Client: What surface does this antibody Fv cover on its target, the YbjN domain-containing protein from Bacteroidota?

Target sequence: MDLNELMKKYADHIGGQYTQYDPDHSIIIIPVSGGRFQTVLGTVKKNELYNRKLIVLHSKVCSSSTSIDYKMLLEQTAFFNYCRFVIDQNYLQIEAVAAVDTLSEDTIKEMLQEVANLADQYEMKLTGSDIH

Starting Fv: VH: EVQLVQSGAEVKKPGSSVKVSCKASGYTFSAYFTSWVRQAPGQGLEWMGVIVRNGSFINYAQKFQGRVTITADESTSTAYMELSSLRSEDTAVYYCAREHLWDPTYLQYWGQGTLVTVSS VL: NFMLTQPHSVSESPGKTVTISCTRSSGNIDLLTVQWYQQRPGSAPTTVIYENSKRPSGVPDRFSGSIDSSSNSASLTISGLKTEDEADYYCQSSPGIHSPLVFGGGTKLTVL

Backbone model:
């Protein structure tokens, strides 16, 4: 089973888009509610400590800022199935990680959708209320 | 290397439509978003809308909703913007621009622009 | 909706430093990135700053960008001004990562 083929198949099925940018990076466009979409970056990397390939899925929520209640975000993480908040390169992001060799088709679909849904939901929660 | 080449200038009558093309090269067209921006004479930049691939995702500025149609052809790596029911205030230079792959909130590369003149 | 407000024009002598401001009317400027574009007469815009302070390849390091959270504003600073820097400059942001783009009104920079 090829993980890239599974992700492409899922993206096409849900009306999104999968593009492999180089051997270790892919971009997945996932439709979310309200006619919006999220961009999920997929990174394949080798865990040298355990000699395993990992897939890292992440999507940007917003820029990091001292105005964000990070304690509240950490408390919310307890309700996620696969995902966590991270700050990387000055962005707040949703991230999920799994070992490629143990990943079922259902699990990768659920991870992809959860990353996209949570990134969209918290983007709207943190930035969208200020639009109007 | 990365290039966006737009179709030539057009002169149109009020009430008609215009379709501007934007041919991309030097990158994987389907991996990036293409935005359209216009600039009326002596005025600032105004965002019109964005497309990914053959319309997998399209978002239009509210001002142009109902009059603008943005499409793309992956086989020719070409994006299109069609503006209908033209008025004299639609006289502007129309640009296509490629959004950054990972940060789609900024326009990394721009086409040369297409002047559309709407006059009787 | 929010607006990005820029001064209509700024001027300064060659070799000096100029700063162009970009103030966001509502919402927190810190939560989304600010870009800056340079446009010479008759030409398409080009990016000089992205992600608040980063320069694309080929843009000289005398161009810098910054954010001031207390004034809800961004700034483009050009040091060692050259006559070729004479252009219109636009800031740009958005209300969300995949939301409509918002441009400032533009600033005409004159190098005397």
């Amino acid at each position: 089973m090829d993980l890239n083929e599974l992700m492409k198949k899922y993206a096409d099925h849900i009306g999104g888009q999968y593009t492999q940018y180089d051997p270790d990076h892919s971009i997945i466009i996932i439709p979310v509610s309200g006619g919006r979409f999220q961009t999920v970056l997929g990174t394949v990397k080798k865990n040298e400590l355990y000699n395993r390939k990992l897939i890292v899925l992440h999507s940007k929520v917003c820029s990091s800022s001292t105005s964000i209640d990070y304690k509240m975000l950490l408390e919310q993480t307890a309700f996620f199935n696969y995902c966590r908040f991270v700050i990387d390169q000055n962005y707040l992001q949703i991230e999920a990680v799994a070992a490629v060799d143990t990943l079922s088709e259902d699990t990768i679909k659920e991870m992809l959708q959860e990353v996209a849904n949570l990134a969209d939901q918290y983007e709207m929660k943190l930035t969208g209320s200020d639009i109007h | 290397e990365v290039q966006l080449v737009q179709s030539g200038a057009e002169v149109k009558k009020p009430g008609s439509s215009v379709k501007v093309s934007c041919k991309a090269s030097g990158y994987t067209f389907s991996a990036y978003f293409t935005s359209w921006v216009r600039q009326a004479p002596g005025q600032g930049l105004e965002w019109m809308g964005v497309i990914v691939r053959n319309g997998s995702f399209i978002n239009y500025a509210q001002k142009f909703q109902g009059r603008v149609t943005i499409t793309a052809d992956e086989s020719t790596s070409t994006a299109y913007m069609e503006l209908s029911s033209l008025r004299s205030e639609d006289t502007a230079v129309y640009y296509c621009a490629r959004e950054h792959l990972w940060d789609p909130t900024y326009l990394q590369y721009w086409g040369q622009g297409t002047l559309v003149t709407v006059s009787s | 909706n929010f607006m990005l407000t820029q001064p209509h024009s700024v001027s300064e002598s060659p070799g000096k430093t100029v700063t162009i401001s970009c103030t966001r009317s509502s919402g927190n400027i810190d939560l989304l990135t600010v870009q800056w574009y340079q446009q010479r007469p008759g030409s398409a815009p080009t990016t000089v700053i992205y992600e608040n302070s980063k320069r694309p390849s080929g843009v000289p390091d005398r161009f810098s960008g910054s954010i001031d959270s207390s004034s809800n504003s961004a700034s483009l600073t050009i040091s060692g001004l050259k006559t070729e820097d004479e252009a219109d400059y636009y800031c740009q942001s958005s209300p969300g990562i995949h939301s409509p783009l918002v441009f400032g009104g533009g600033t005409k920079l004159t190098v005397l």

Consultant: It covers a face made mostly of strands, with adjoining loops and part of a helix. All structures and effects on binding here are computed predictions, not measurements. Binder residues carry HC or LC for the heavy or light chain, numbered sequentially along each, and unprefixed residues are the target's. Each design is compared with the template, the best design so far.

Client: What does HC F57→Y do in CDR-H2?

Consultant: It comes out far behind in the prediction. The phenylalanine rests against I29, P31 and F37, whereas the tyrosine variant cannot be placed reliably. A hydroxyl may be costly to bury in that nonpolar patch.

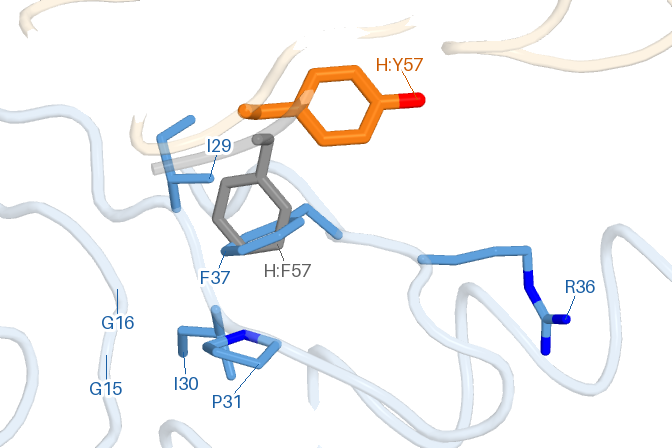
HC F57→Y near I29, P31 and F37, with the old side chain gray, the new one orange and target residues blue. The close-ups each come from a single predicted structure, whose polar contacts are dashed; the text counts only contacts that most of the models share.

Client: And LC P95→E in CDR-L3?

Consultant: The modelled interface improves, and this becomes the template. The backbone hydrogen bond to T127 survives, while proline's contact with I131 goes. Elsewhere, LC I97 gains C62 and HC A31 loses T19. Removing the rigid ring may let the loop settle differently.

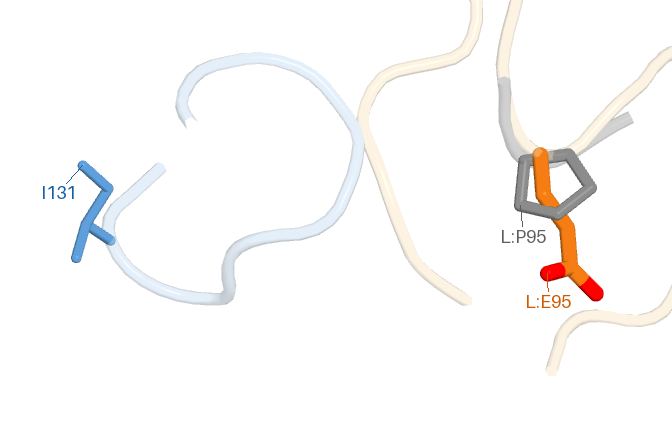
LC P95→E beside I131.

Client: How about LC N28→K in CDR-L1?

Consultant: It is predicted to be neutral, so the template stays. A hydrogen bond to S67 gives way to a glancing contact, and LC I97 trades C62 for E123. That bond appears dispensable.

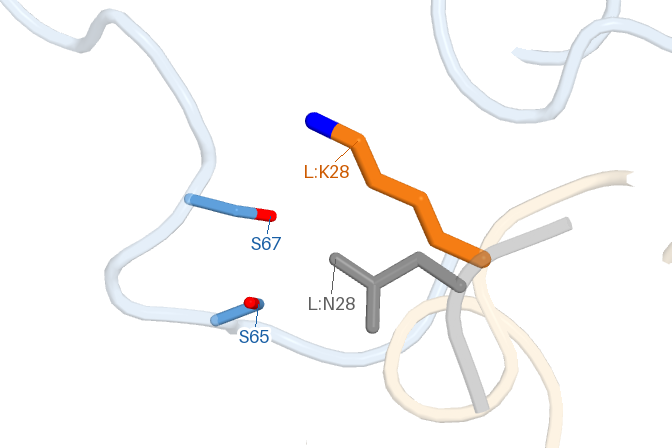
LC N28→K with S65 and S67.

Client: What about HC S30→T in CDR-H1?

Consultant: It comes out level and is not kept. Serine only grazes Q17 and T19. Threonine makes a backbone hydrogen bond to Q17, and LC I97 adds packing against E123, without evident benefit.

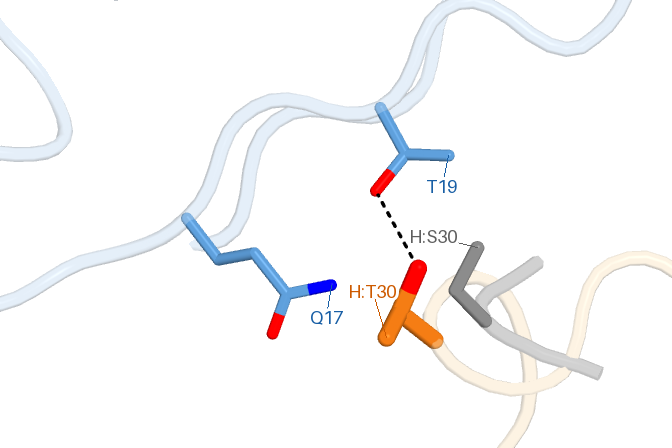
HC S30→T near Q17 and T19.

Client: And LC T33→P in CDR-L1?

Consultant: This mutation is predicted to stabilize the complex and is carried forward. Both residues lie against Y91, which LC I97 now reaches too. Proline may hold the backbone in a shape that suits this aromatic ring.

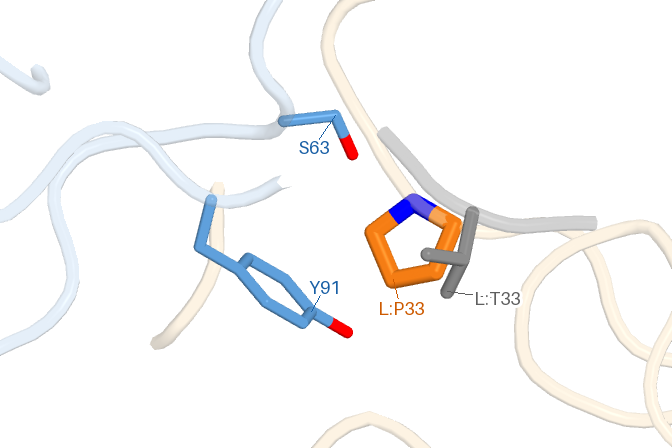
LC T33→P beside S63 and Y91.

Client: What happens with LC I97→F in CDR-L3?

Consultant: The prediction is essentially unchanged, so isoleucine stays. Phenylalanine retains K60, C62, Y91 and the backbone bond to E123, and adds V61. However, LC H98 loses hydrogen bonds to Q38 and the T39 backbone, perhaps cancelling the extra packing.

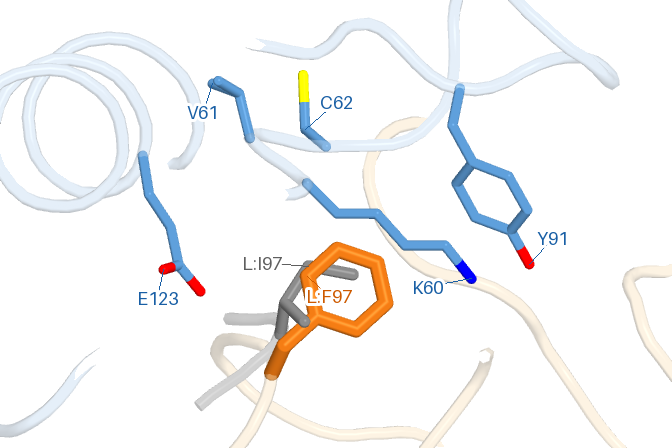
LC I97→F among K60, V61, C62, Y91 and E123.

Client: And LC P33→L?

Consultant: It is predicted to be strongly deleterious, and proline stays. Where proline fits against Y91, leucine yields no trustworthy arrangement of the complex. Since threonine also fits, the likelier problem is leucine's bulk, beyond any loss of rigidity.

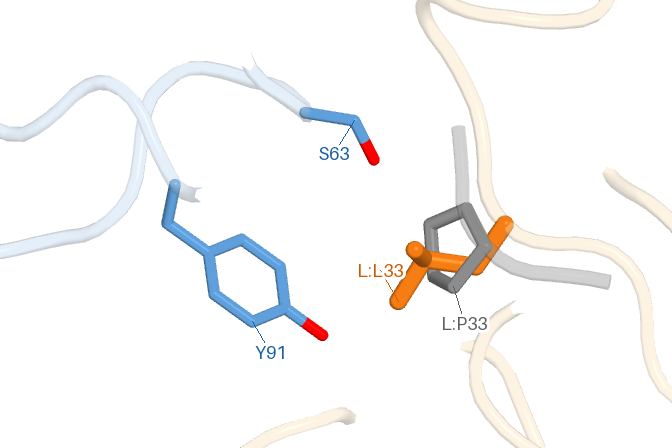
LC P33→L with S63 and Y91.

Client: How does HC W102→T fare in CDR-H3?

Consultant: It ties with the template and is set aside. In this template, tryptophan's only steady partner is L41. Threonine preserves that contact and adds a backbone hydrogen bond to K60, so little seems to be sacrificed.

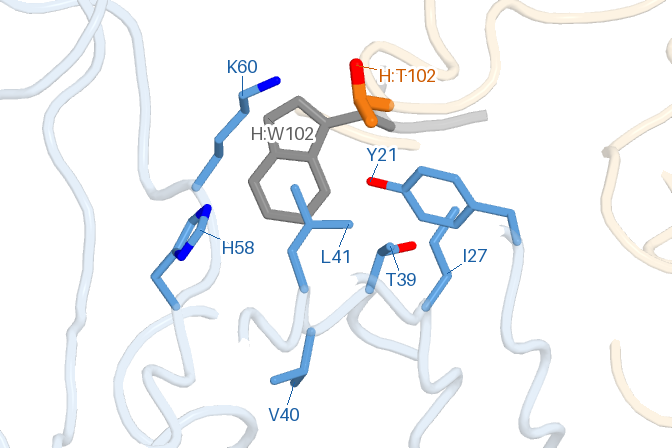
HC W102→T near T39, L41, H58 and K60.

Client: What about HC H100→D in the same loop?

Consultant: It comes out ahead in the prediction and joins the template. Histidine has no stable target contact, and aspartate just brushes Y21. HC W102 gains S59 and LC I97 gains V61, while HC L101 loses Y21 and LC H98 loses Q38. The benefit may be indirect, through a repositioned loop.

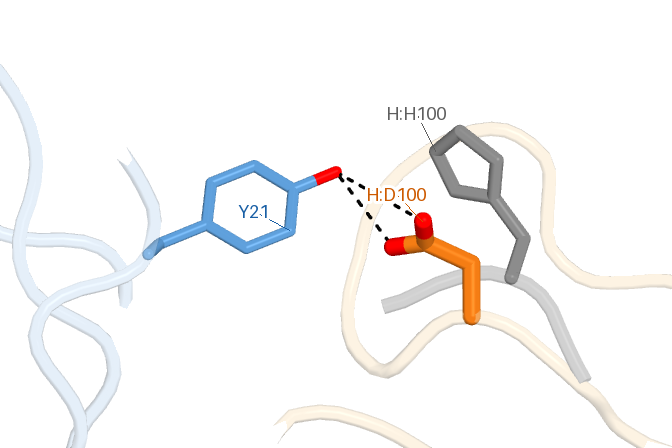
HC H100→D beside Y21.

Client: And LC S26→Y in CDR-L1?

Consultant: The predicted effect is neutral, and serine remains. Either residue merely skims S129, so the large ring finds no real packing partner.

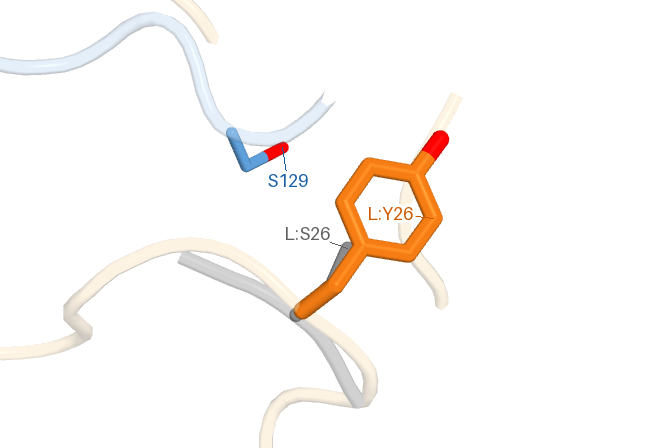
LC S26→Y beside S129.

Client: What does HC W102→H do?

Consultant: The modelled interface deteriorates. Tryptophan now spans I27, T39, L41, H58, S59 and K60, and histidine keeps only the backbone bond to K60. HC A31, HC L101 and HC D103 gain contacts, but LC E51 loses its bond to Y91 and LC I97 loses V61. The smaller, more polar ring probably cannot cover the same surface.

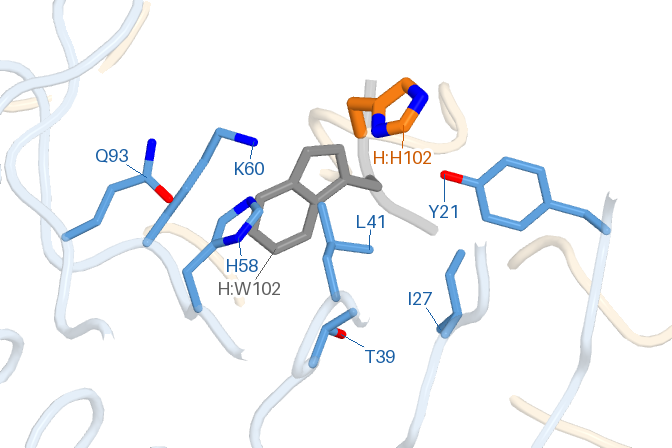
HC W102→H among I27, T39, L41, H58 and K60.

Client: And its neighbour, HC D103→E?

Consultant: That design comes out even, leaving the template unchanged. Aspartate has no consistent partner here, and the longer glutamate only just reaches K60 and Q89, with no salt bridge evident. LC I97 also loses its backbone bond to E123.

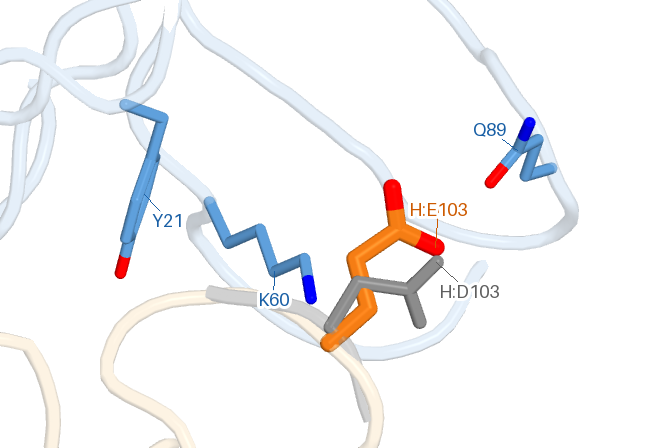
HC D103→E near Y21, K60 and Q89.

Client: How about HC W102→N?

Consultant: It is predicted to destabilize the complex, so tryptophan stays. The backbone bond to K60 persists, but the ring's packing disappears and LC I97 loses V61. New contacts from HC V52 to F37 and LC H98 to Q38 apparently cannot compensate. Threonine's tie may reflect the earlier template, where tryptophan has less packing to lose.

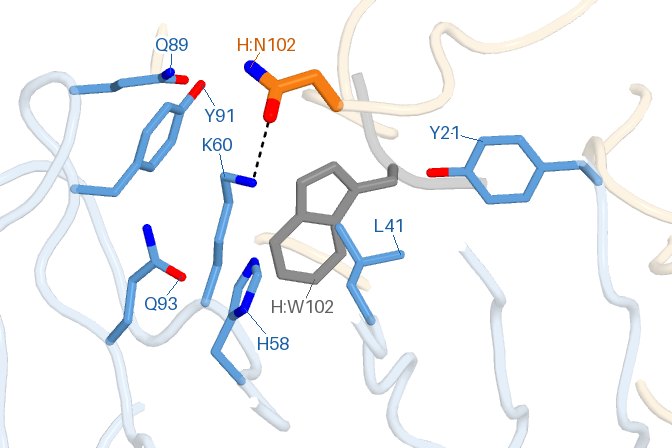
HC W102→N with L41, H58 and K60.

Client: What about LC I97→T?

Consultant: It falls behind in the prediction and is dropped. Threonine keeps K60 and the backbone bond to E123, adding packing and another hydrogen bond there, but gives up V61, C62 and Y91. LC E51 also loses its bond to Y91. Given that phenylalanine is tolerated, nonpolar bulk seems to matter more than the added bond.

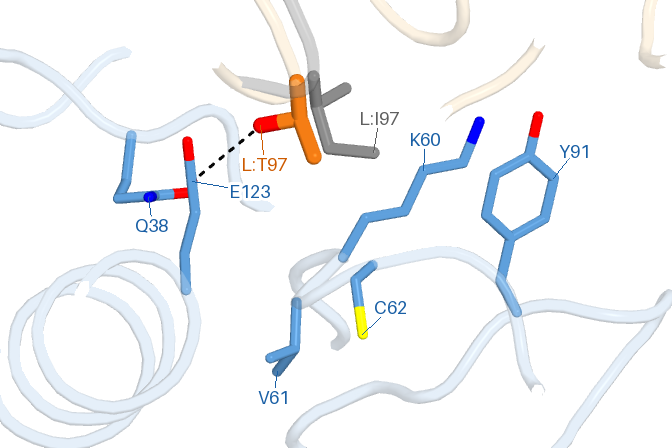
LC I97→T among K60, V61, C62, Y91 and E123.

Client: And LC S26→L?

Consultant: The modelled interface neither improves nor deteriorates, and the template stands. Leucine sits more fully against S129 than serine does, but a small polar partner presumably offers little hydrophobic reward.

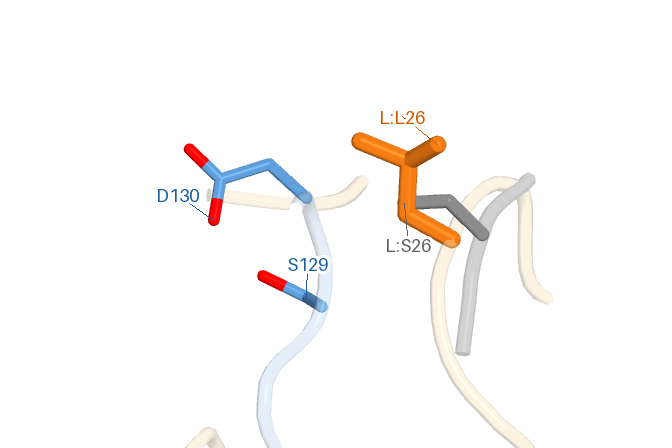
LC S26→L near S129 and D130.

Client: What does HC R53→P do in CDR-H2?

Consultant: It is predicted to be beneficial and enters the template. Arginine hardly meets Q17, whereas proline nestles against it. HC N54 gains hydrogen bonds to the G16 backbone and, through its own backbone, to Q17, although HC W102 loses I27. Proline may shape the loop to present its neighbour.

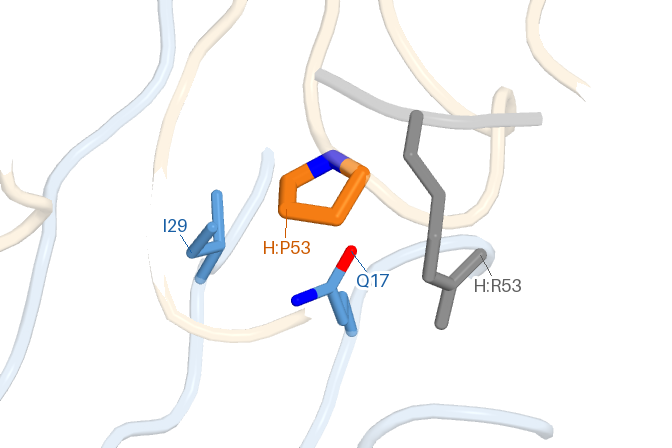
HC R53→P with Q17 and I29.

Client: Which design is best overall?

Consultant: The one combining HC R53→P, HC H100→D, LC T33→P and LC P95→E, which comes out far ahead of the start in the prediction, with a confidently modelled interface.

Its sequence: VH: EVQLVQSGAEVKKPGSSVKVSCKASGYTFSAYFTSWVRQAPGQGLEWMGVIVPNGSFINYAQKFQGRVTITADESTSTAYMELSSLRSEDTAVYYCAREDLWDPTYLQYWGQGTLVTVSS VL: NFMLTQPHSVSESPGKTVTISCTRSSGNIDLLPVQWYQQRPGSAPTTVIYENSKRPSGVPDRFSGSIDSSSNSASLTISGLKTEDEADYYCQSSEGIHSPLVFGGGTKLTVL

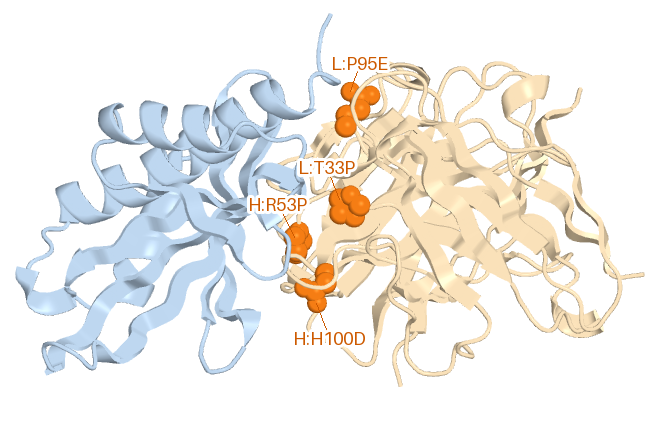
The whole final complex, with the target pale blue, the binder pale orange and side chains that differ from the start as orange spheres.

Client: So what does this target want from a binder?

Consultant: The predictions favor broad packing across the strands: tryptophan at HC 102 over Y21, T39, L41 and H58 through K60, and isoleucine or phenylalanine at LC 97 against K60 through C62 and Y91. Around these, they favor proline at LC 33 against Y91 and at HC 53 against Q17, and glutamate over proline at LC 95. Aspartate suits HC 100, where it hydrogen bonds to Y21 in the final model.

They argue against tyrosine in place of HC F57, leucine at LC 33, threonine at LC 97, and histidine or asparagine at HC 102. The substitutions at LC 26, LC 28, HC 30 and HC 103 make little predicted difference, so an extra contact alone is no reason to expect tighter binding.